A minibinder against a Geodermatophilaceae cupin

The target was a cupin from Geodermatophilaceae, possibly one domain of a larger protein. The binding site lay across its β-strands, a neighbouring helix and several loops. All structures and binding effects here are model predictions, and experiments might show something different.

Target sequence: MDDRGPVNLDELATELLADAAMQNALRAAHTLPHPVDGLRQTVIALIRNQDLAEHESPGPATLLVLRGRVRLVAGEQTEVLAAHQISPIPNRRHSLHADEDSVVLLSVAIPQRAPTGTR

Starting binder, 68 residues: MDEIYRRFSPRVRRKGLRFLKIFKELEKRYGRLSDREVERIVVEFGGEDWVPLILFVQIYYLDRRERQ

A model of the two together, with the target as the first chain:
Amino acid sequence: MDDRGPVNLDELATELLADAAMQNALRAAHTLPHPVDGLRQTVIALIRNQDLAEHESPGPATLLVLRGRVRLVAGEQTEVLAAHQISPIPNRRHSLHADEDSVVLLSVAIPQRAPTGTR
Amino acid sequence: MDEIYRRFSPRVRRKGLRFLKIFKELEKRYGRLSDREVERIVVEFGGEDWVPLILFVQIYYLDRRERQ
Repeated sequence: MDDRGPVNLDELATELLADAAMQNALRAAHTLPHPVDGLRQTVIALIRNQDLAEHESPGPATLLVLRGRVRLVAGEQTEVLAAHQISPIPNRRHSLHADEDSVVLLSVAIPQRAPTGTR
Repeated sequence: MDEIYRRFSPRVRRKGLRFLKIFKELEKRYGRLSDREVERIVVEFGGEDWVPLILFVQIYYLDRRERQ
């Protein structure tokens, strides 16, 4: 029972797509266990034609497509990403649309800060 | 003041704190929720903000309970 061992993303993607198909919102997610406190990684499954509503990331982020095809929208810019492609997420409000059943890996850097100094 | 906390919008912070209260109450009544159960609740009930709420809950609930 070691949650910190390697994760097979292909197996997880298959599981999450099956789970997403059974949910009312047609989505599912799982946060990967991570040895680095400042990097957070979440695998997200979206059924075809579903959207992630416009939101802002709390830190620098990338989006990697494991399966399918999505559109990353920020302002008037749209970037289409297919399986095995990775792109930085714009540091502004953005949304995501799934052109087909898709699984993505969202990585977010949330830098740690030292406690307030004692000087 | 926690600089990570300030990276979340005020709306996400308010919703996140409500989730933390709910999870602590559920844990008292039913025992420890698995990480998967916590995630499913946030995905289902987080509304438009569910993606940043997953991160908020991971940082301020899932990680912190591992340190206890």

At the start, binder W50 lay against target R27, A29, I44 and L52, and binder L55 against target R40, P58 and V108. Binder R36 and R40 formed salt bridges with target D19, and binder D63 with target R40. Each trial applied swaps to the running best, initially this design.

Trial 1 made E3→A and R64→V, and computed binding was essentially unchanged. Neither position, in the binder's first helix and final loop respectively, held a steady target contact before or after. The starting design was kept.

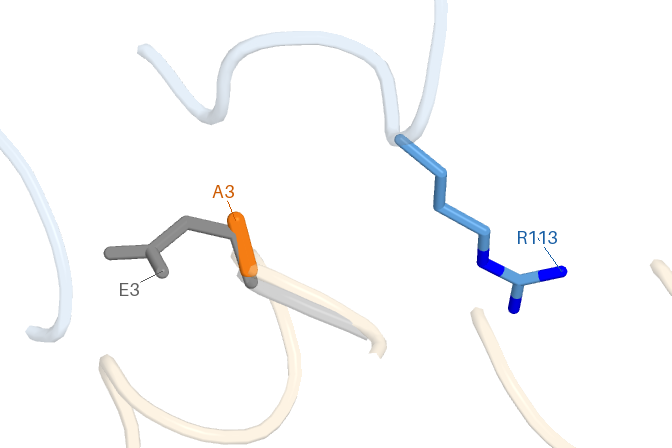
E3→A near target R113, with the old side chain gray, the new one orange and the target's residues blue. Dashes in these pictures mark polar contacts in a single prediction; the description keeps to bonds found in a majority of the models.

Trial 2, E3→D with E39→Q, also left the modelled interaction about level and was not adopted. Position 3 still made no lasting contact. In the binder's third helix, E39 had hydrogen-bonded to target H30 and T31, whereas glutamine only grazed them, suggesting that those bonds were dispensable here.

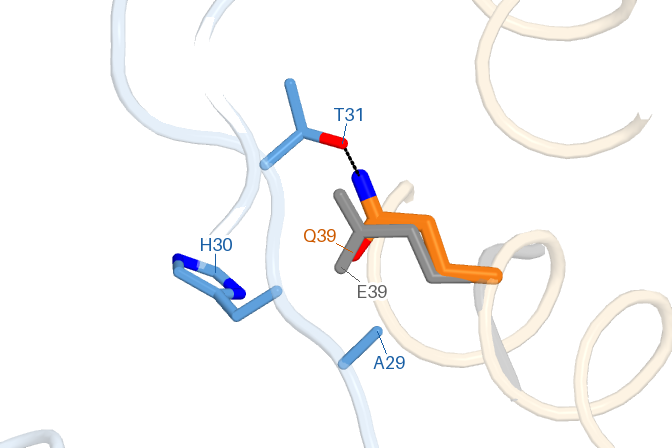
E39→Q beside target A29, H30 and T31.

Trial 3 combined W50→R, I59→D and D63→E, giving a far poorer predicted binder. It could not be placed reliably on the target, so its contacts were unknown. W50 and I59, in the fourth helix, had covered largely nonpolar surface, I59 at target I110. Charges there probably cost more than lengthening the acid at 63.

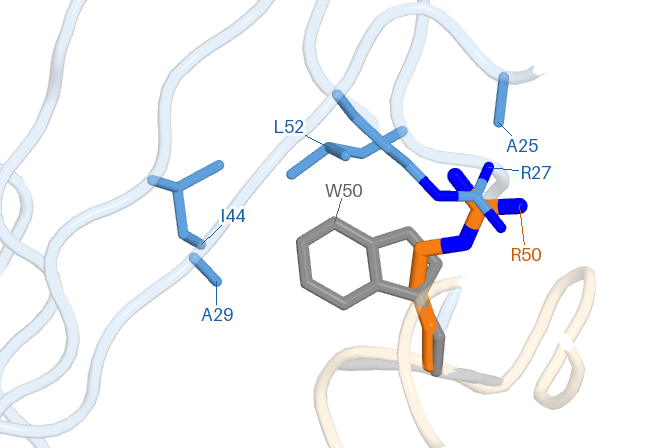
W50→R, laid onto the earlier pose, with target A25, R27, A29, I44 and L52.

With R7→E, R36→I and E48→S in trial 4, computed binding went down. Binder position 7 kept target P58 but lost P111, isoleucine could not replace the salt bridge from R36 to target D19, and serine hardly reached target A53. Any of these losses could have mattered.

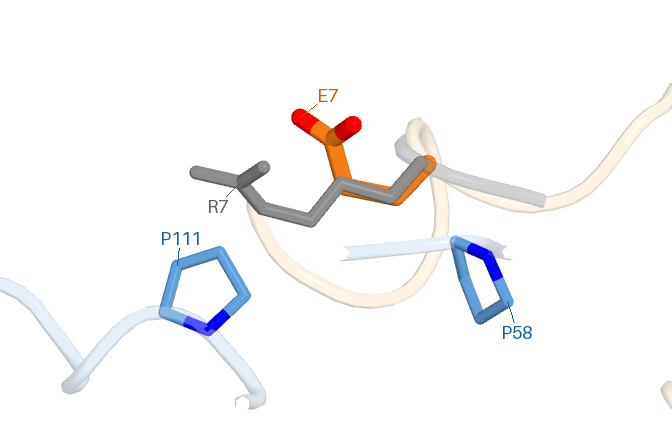
R7→E beside target P58 and P111.

Trial 5 introduced Q58→D and E66→R, and the modelled interface improved. Binder Q58, in the fourth helix, had rested against target T31 and R40; aspartate kept the T31 contact and formed a salt bridge with that arginine. This probably outweighed the like charge that binder R66, replacing an unengaged glutamate, brought near the same residue. The variant became the running best.

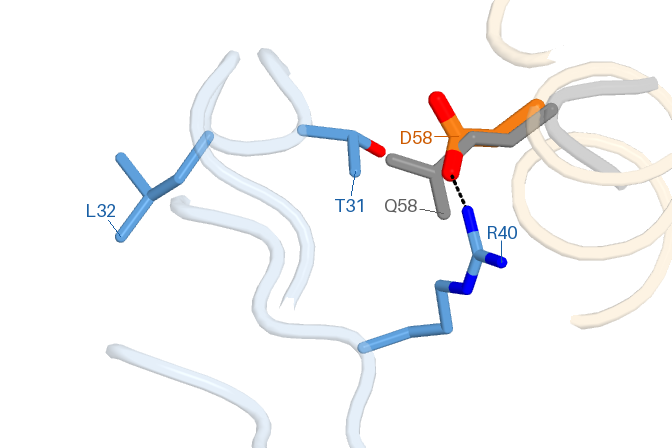
Q58→D with target T31, L32 and R40.

In trial 6, V43→I, E48→Q and D63→N made the modelled interaction stronger, and all were carried forward. Binder I43 kept valine's backbone hydrogen bond to target R27 and extended its packing to A28 and A29, small residues that plausibly left room for an extra methyl group. Position 48 remained marginal. N63 gave up the salt bridge to target R40 but still leaned on it, while binder R66 gained contacts with target T31 and P33.

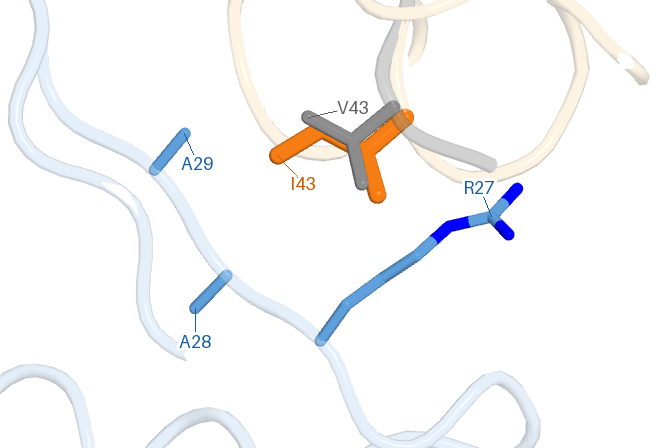
V43→I against target R27, A28 and A29.

Trial 7 paired E39→I with D58→S, and computed binding fell sharply. Binder I39 touched target A29 instead of bonding to H30 and T31, and S58 offered target R40 a hydrogen bond in place of a salt bridge. Since E39→Q had been tolerated, losing the charge at 58 was a likely cause, though isoleucine may also have suited this polar spot badly.

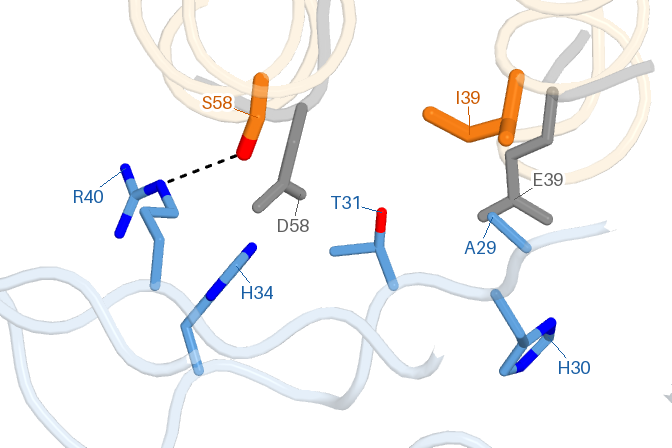
E39→I and D58→S with target A29, H30, T31, H34 and R40.

Trial 8, L62→Y and R66→M, yielded a poorer predicted binder. Binder L62 had only brushed target T31, and tyrosine reached P35 and R40, but methionine lost the hold of R66 on T31 and P33. The pose shifted, perhaps to accommodate the ring, and binder R67 lost a salt bridge to target D37.

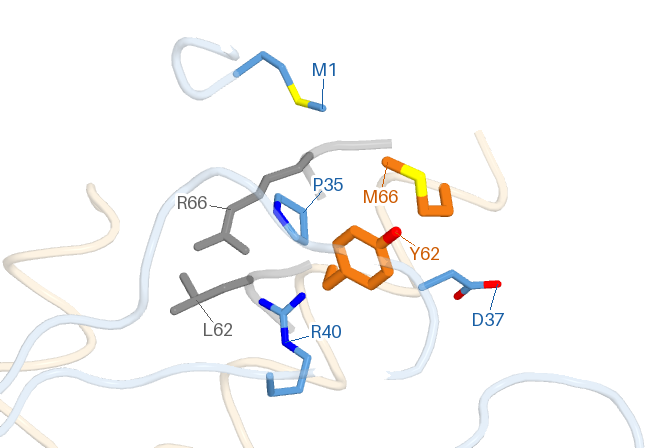
R66→M and L62→Y, the old binder laid onto the new pose, with target M1, P35, D37 and R40.

Trial 9 made P52→M, Y60→F and R64→P, and computed binding went up. Binder position 52 moved its contact from target H55 to P58, a nonpolar ring well suited to methionine. Positions 60 and 64 had no steady contacts either way, so any effect was presumably indirect. Binder D58 and I59 gained contacts with target R40, and N63 with P35, though R66 let go of T31 and P33. This became the running best.

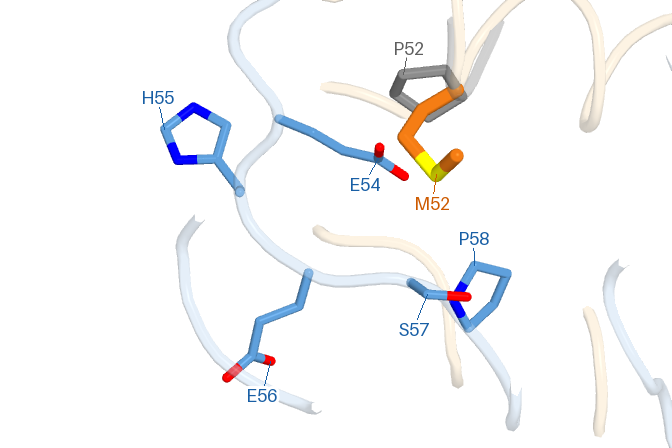
P52→M beside target E54, H55, E56, S57 and P58.

E3→S and Q68→D, in trial 10, made no appreciable difference to computed binding and were not kept. Serine loosened the contact that binder E3 now made with target P111, and the binder's last residue lost a faint touch on T116. Both positions seemed peripheral.

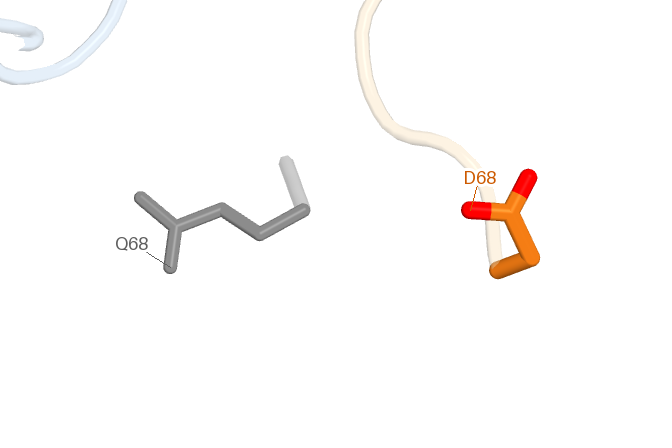
Q68→D, the old binder laid onto the new pose, with no target residue close enough to draw.

After I43→F, G47→R and R67→T in trial 11, the modelled interface deteriorated severely. Binder F43 retained only target A28, losing A29 and the backbone bond to R27, and binder W50 and V51 came away from target I44. The ring was probably too large for a place that had accepted valine and isoleucine. R47 remained marginal near target R27, and the previously unengaged position 67 only skimmed R113.

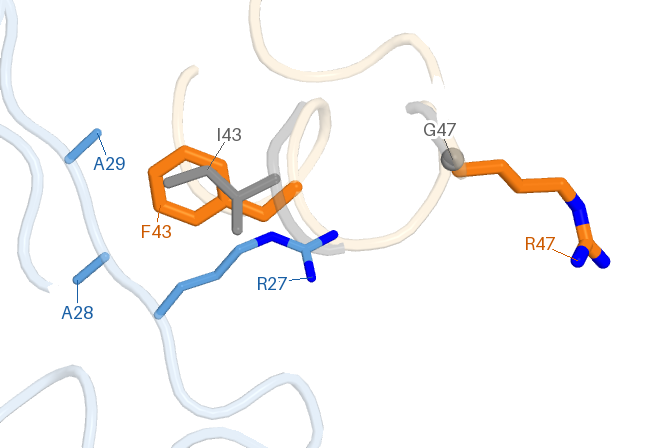
I43→F and G47→R with target R27, A28 and A29.

Trial 12 brought I54→M, L62→A and R65→M, and the modelled interaction got weaker. Binder position 54 traded faint contacts with target T31 and T42 for packing on A29, while A62 touched nothing steadily. The clearest loss was at 65, where arginine had lain against target I110 and R113 and hydrogen-bonded to the P111 backbone; methionine did none of this.

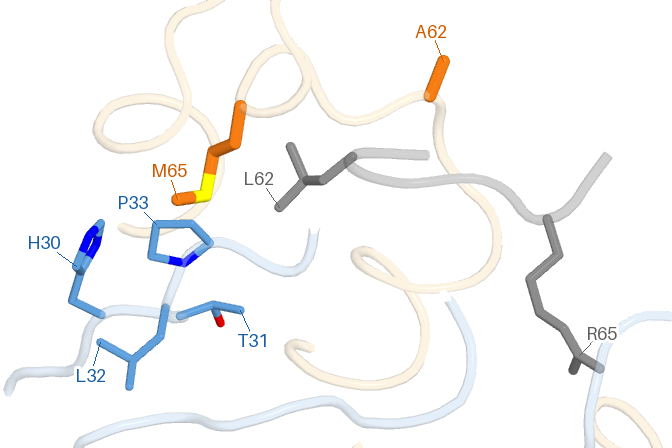
R65→M and L62→A, the old binder laid onto the new pose, with target H30, T31, L32 and P33.

In trial 13, I4→E and L55→Y sent computed binding far down. Binder E4 put a charge against nonpolar target I110 and exchanged P111 for Q112. Y55 kept target P58 and V108 but lost R40. Its bulk may have displaced the binder, since binder F8 also left P58 and I43 lost its backbone bond.

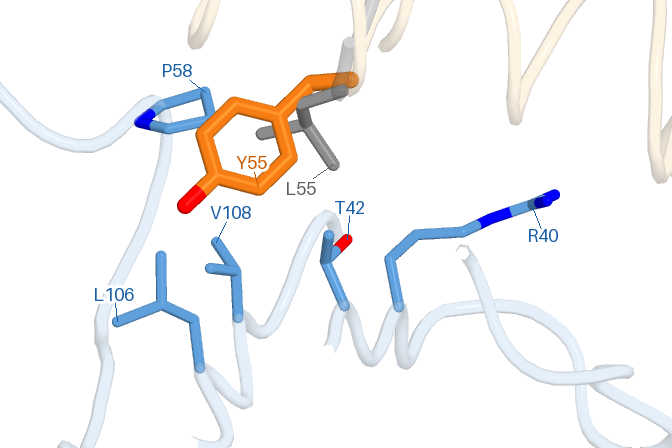
L55→Y among target R40, T42, P58, L106 and V108.

Trial 14 tested R7→Q, I54→R and R67→K, and the result was a much poorer predicted binder. Binder Q7 lost target P111, as glutamate had earlier. R54 gained a hydrogen bond to target T31 and K67 reached R113, but binder I4, I43 and D58 each lost packing. Arginine may have crowded the interface, though the contacts did not clearly explain so large a drop.

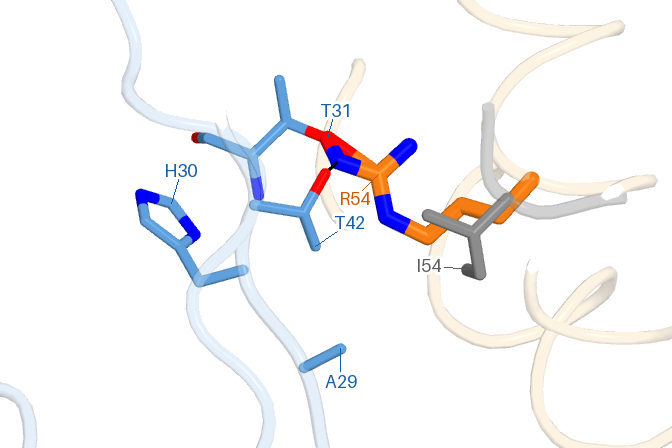
I54→R with target A29, H30, T31 and T42.

The modelled interaction weakened in trial 15, with R11→L and N63→W. Binder position 11 stayed clear of the target. N63 had touched target P35 and made a backbone hydrogen bond with R40; tryptophan lost that bond but spread over P35, V36, D37 and R40. Binder D58 and I59 also lost contacts with that arginine, so the broader coverage may have disturbed a better arrangement.

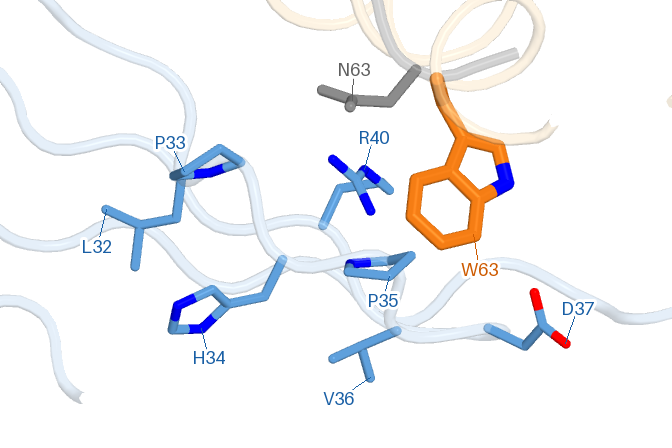
N63→W along target L32 to D37 and R40.

Trial 16 combined I4→V, R36→K and L62→A, and the modelled interface deteriorated. Binder V4 kept target I110 and P111, and A62 again lost only a slight contact. Lysine, despite its charge, held neither the salt bridges from R36 to target E15 and D19 nor its packing on H30, and the pose shifted. Arginine's longer reach and broader hydrogen-bonding group probably mattered.

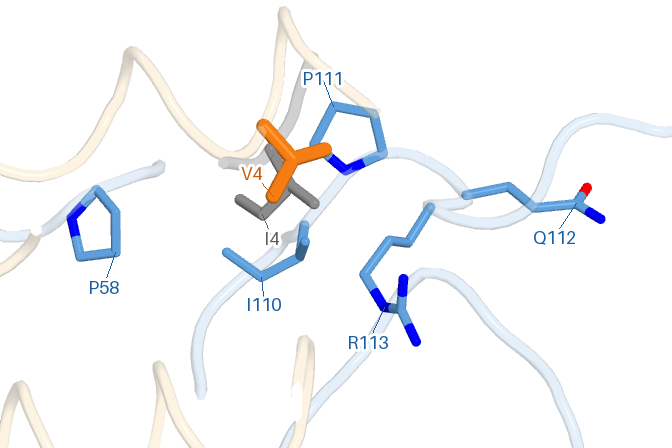
I4→V with target P58, I110, P111, Q112 and R113.

Trial 17, I59→K with N63→E, left the modelled interaction much weaker. Binder K59 kept target I110 and bonded to the backbone of P111 and Q112, but replaced nonpolar packing on target R40 with a nearby positive charge. E63 formed a salt bridge with that arginine and left P35. As an acid at 63 had been tolerated earlier, lysine was the likelier cause.

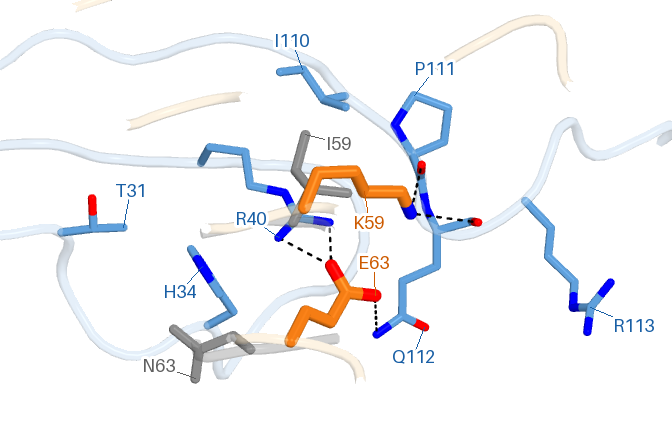
N63→E and I59→K with target T31, H34, R40 and I110 to R113.

The best design overall came from trial 9 and carried V43→I, E48→Q, P52→M, Q58→D, Y60→F, D63→N, R64→P and E66→R. It was a far better predicted binder than the start, with a confidently modelled interface.

Final sequence: MDEIYRRFSPRVRRKGLRFLKIFKELEKRYGRLSDREVERIVIEFGGQDWVMLILFVDIFYLNPRRRQ

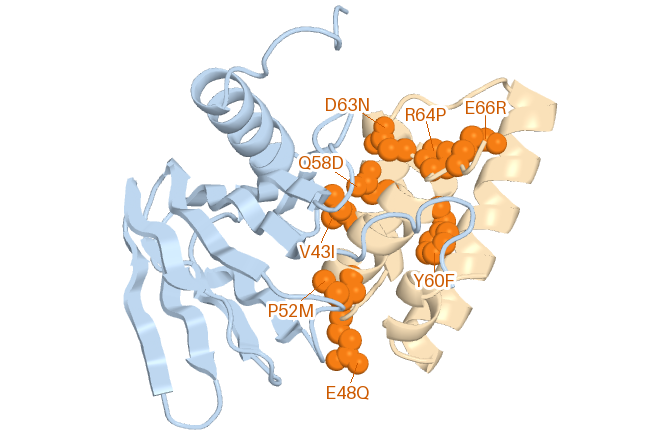
The final complex, target pale blue and binder pale orange, with side chains that differ from the start as orange spheres.

Because swaps always came in groups, the lessons for single positions remained inferences. The predictions favored a nonpolar centre on the binder: W50 and V51 over target I44 and L52, M52 and L55 at P58, I4 and I59 at I110, and I43 along R27 to A29. Around it they favored an aspartate at binder 58 facing target R40, a modest polar residue at 63, and arginines at 36 for target E15 and D19 and at 7 and 65 for the P111 loop. Binder positions 3 and 68 appeared permissive. The predictions argued against charges at binder 4, 50, 54 or 59 and against large rings at 43, 55, 62 or 63, even where these added contacts.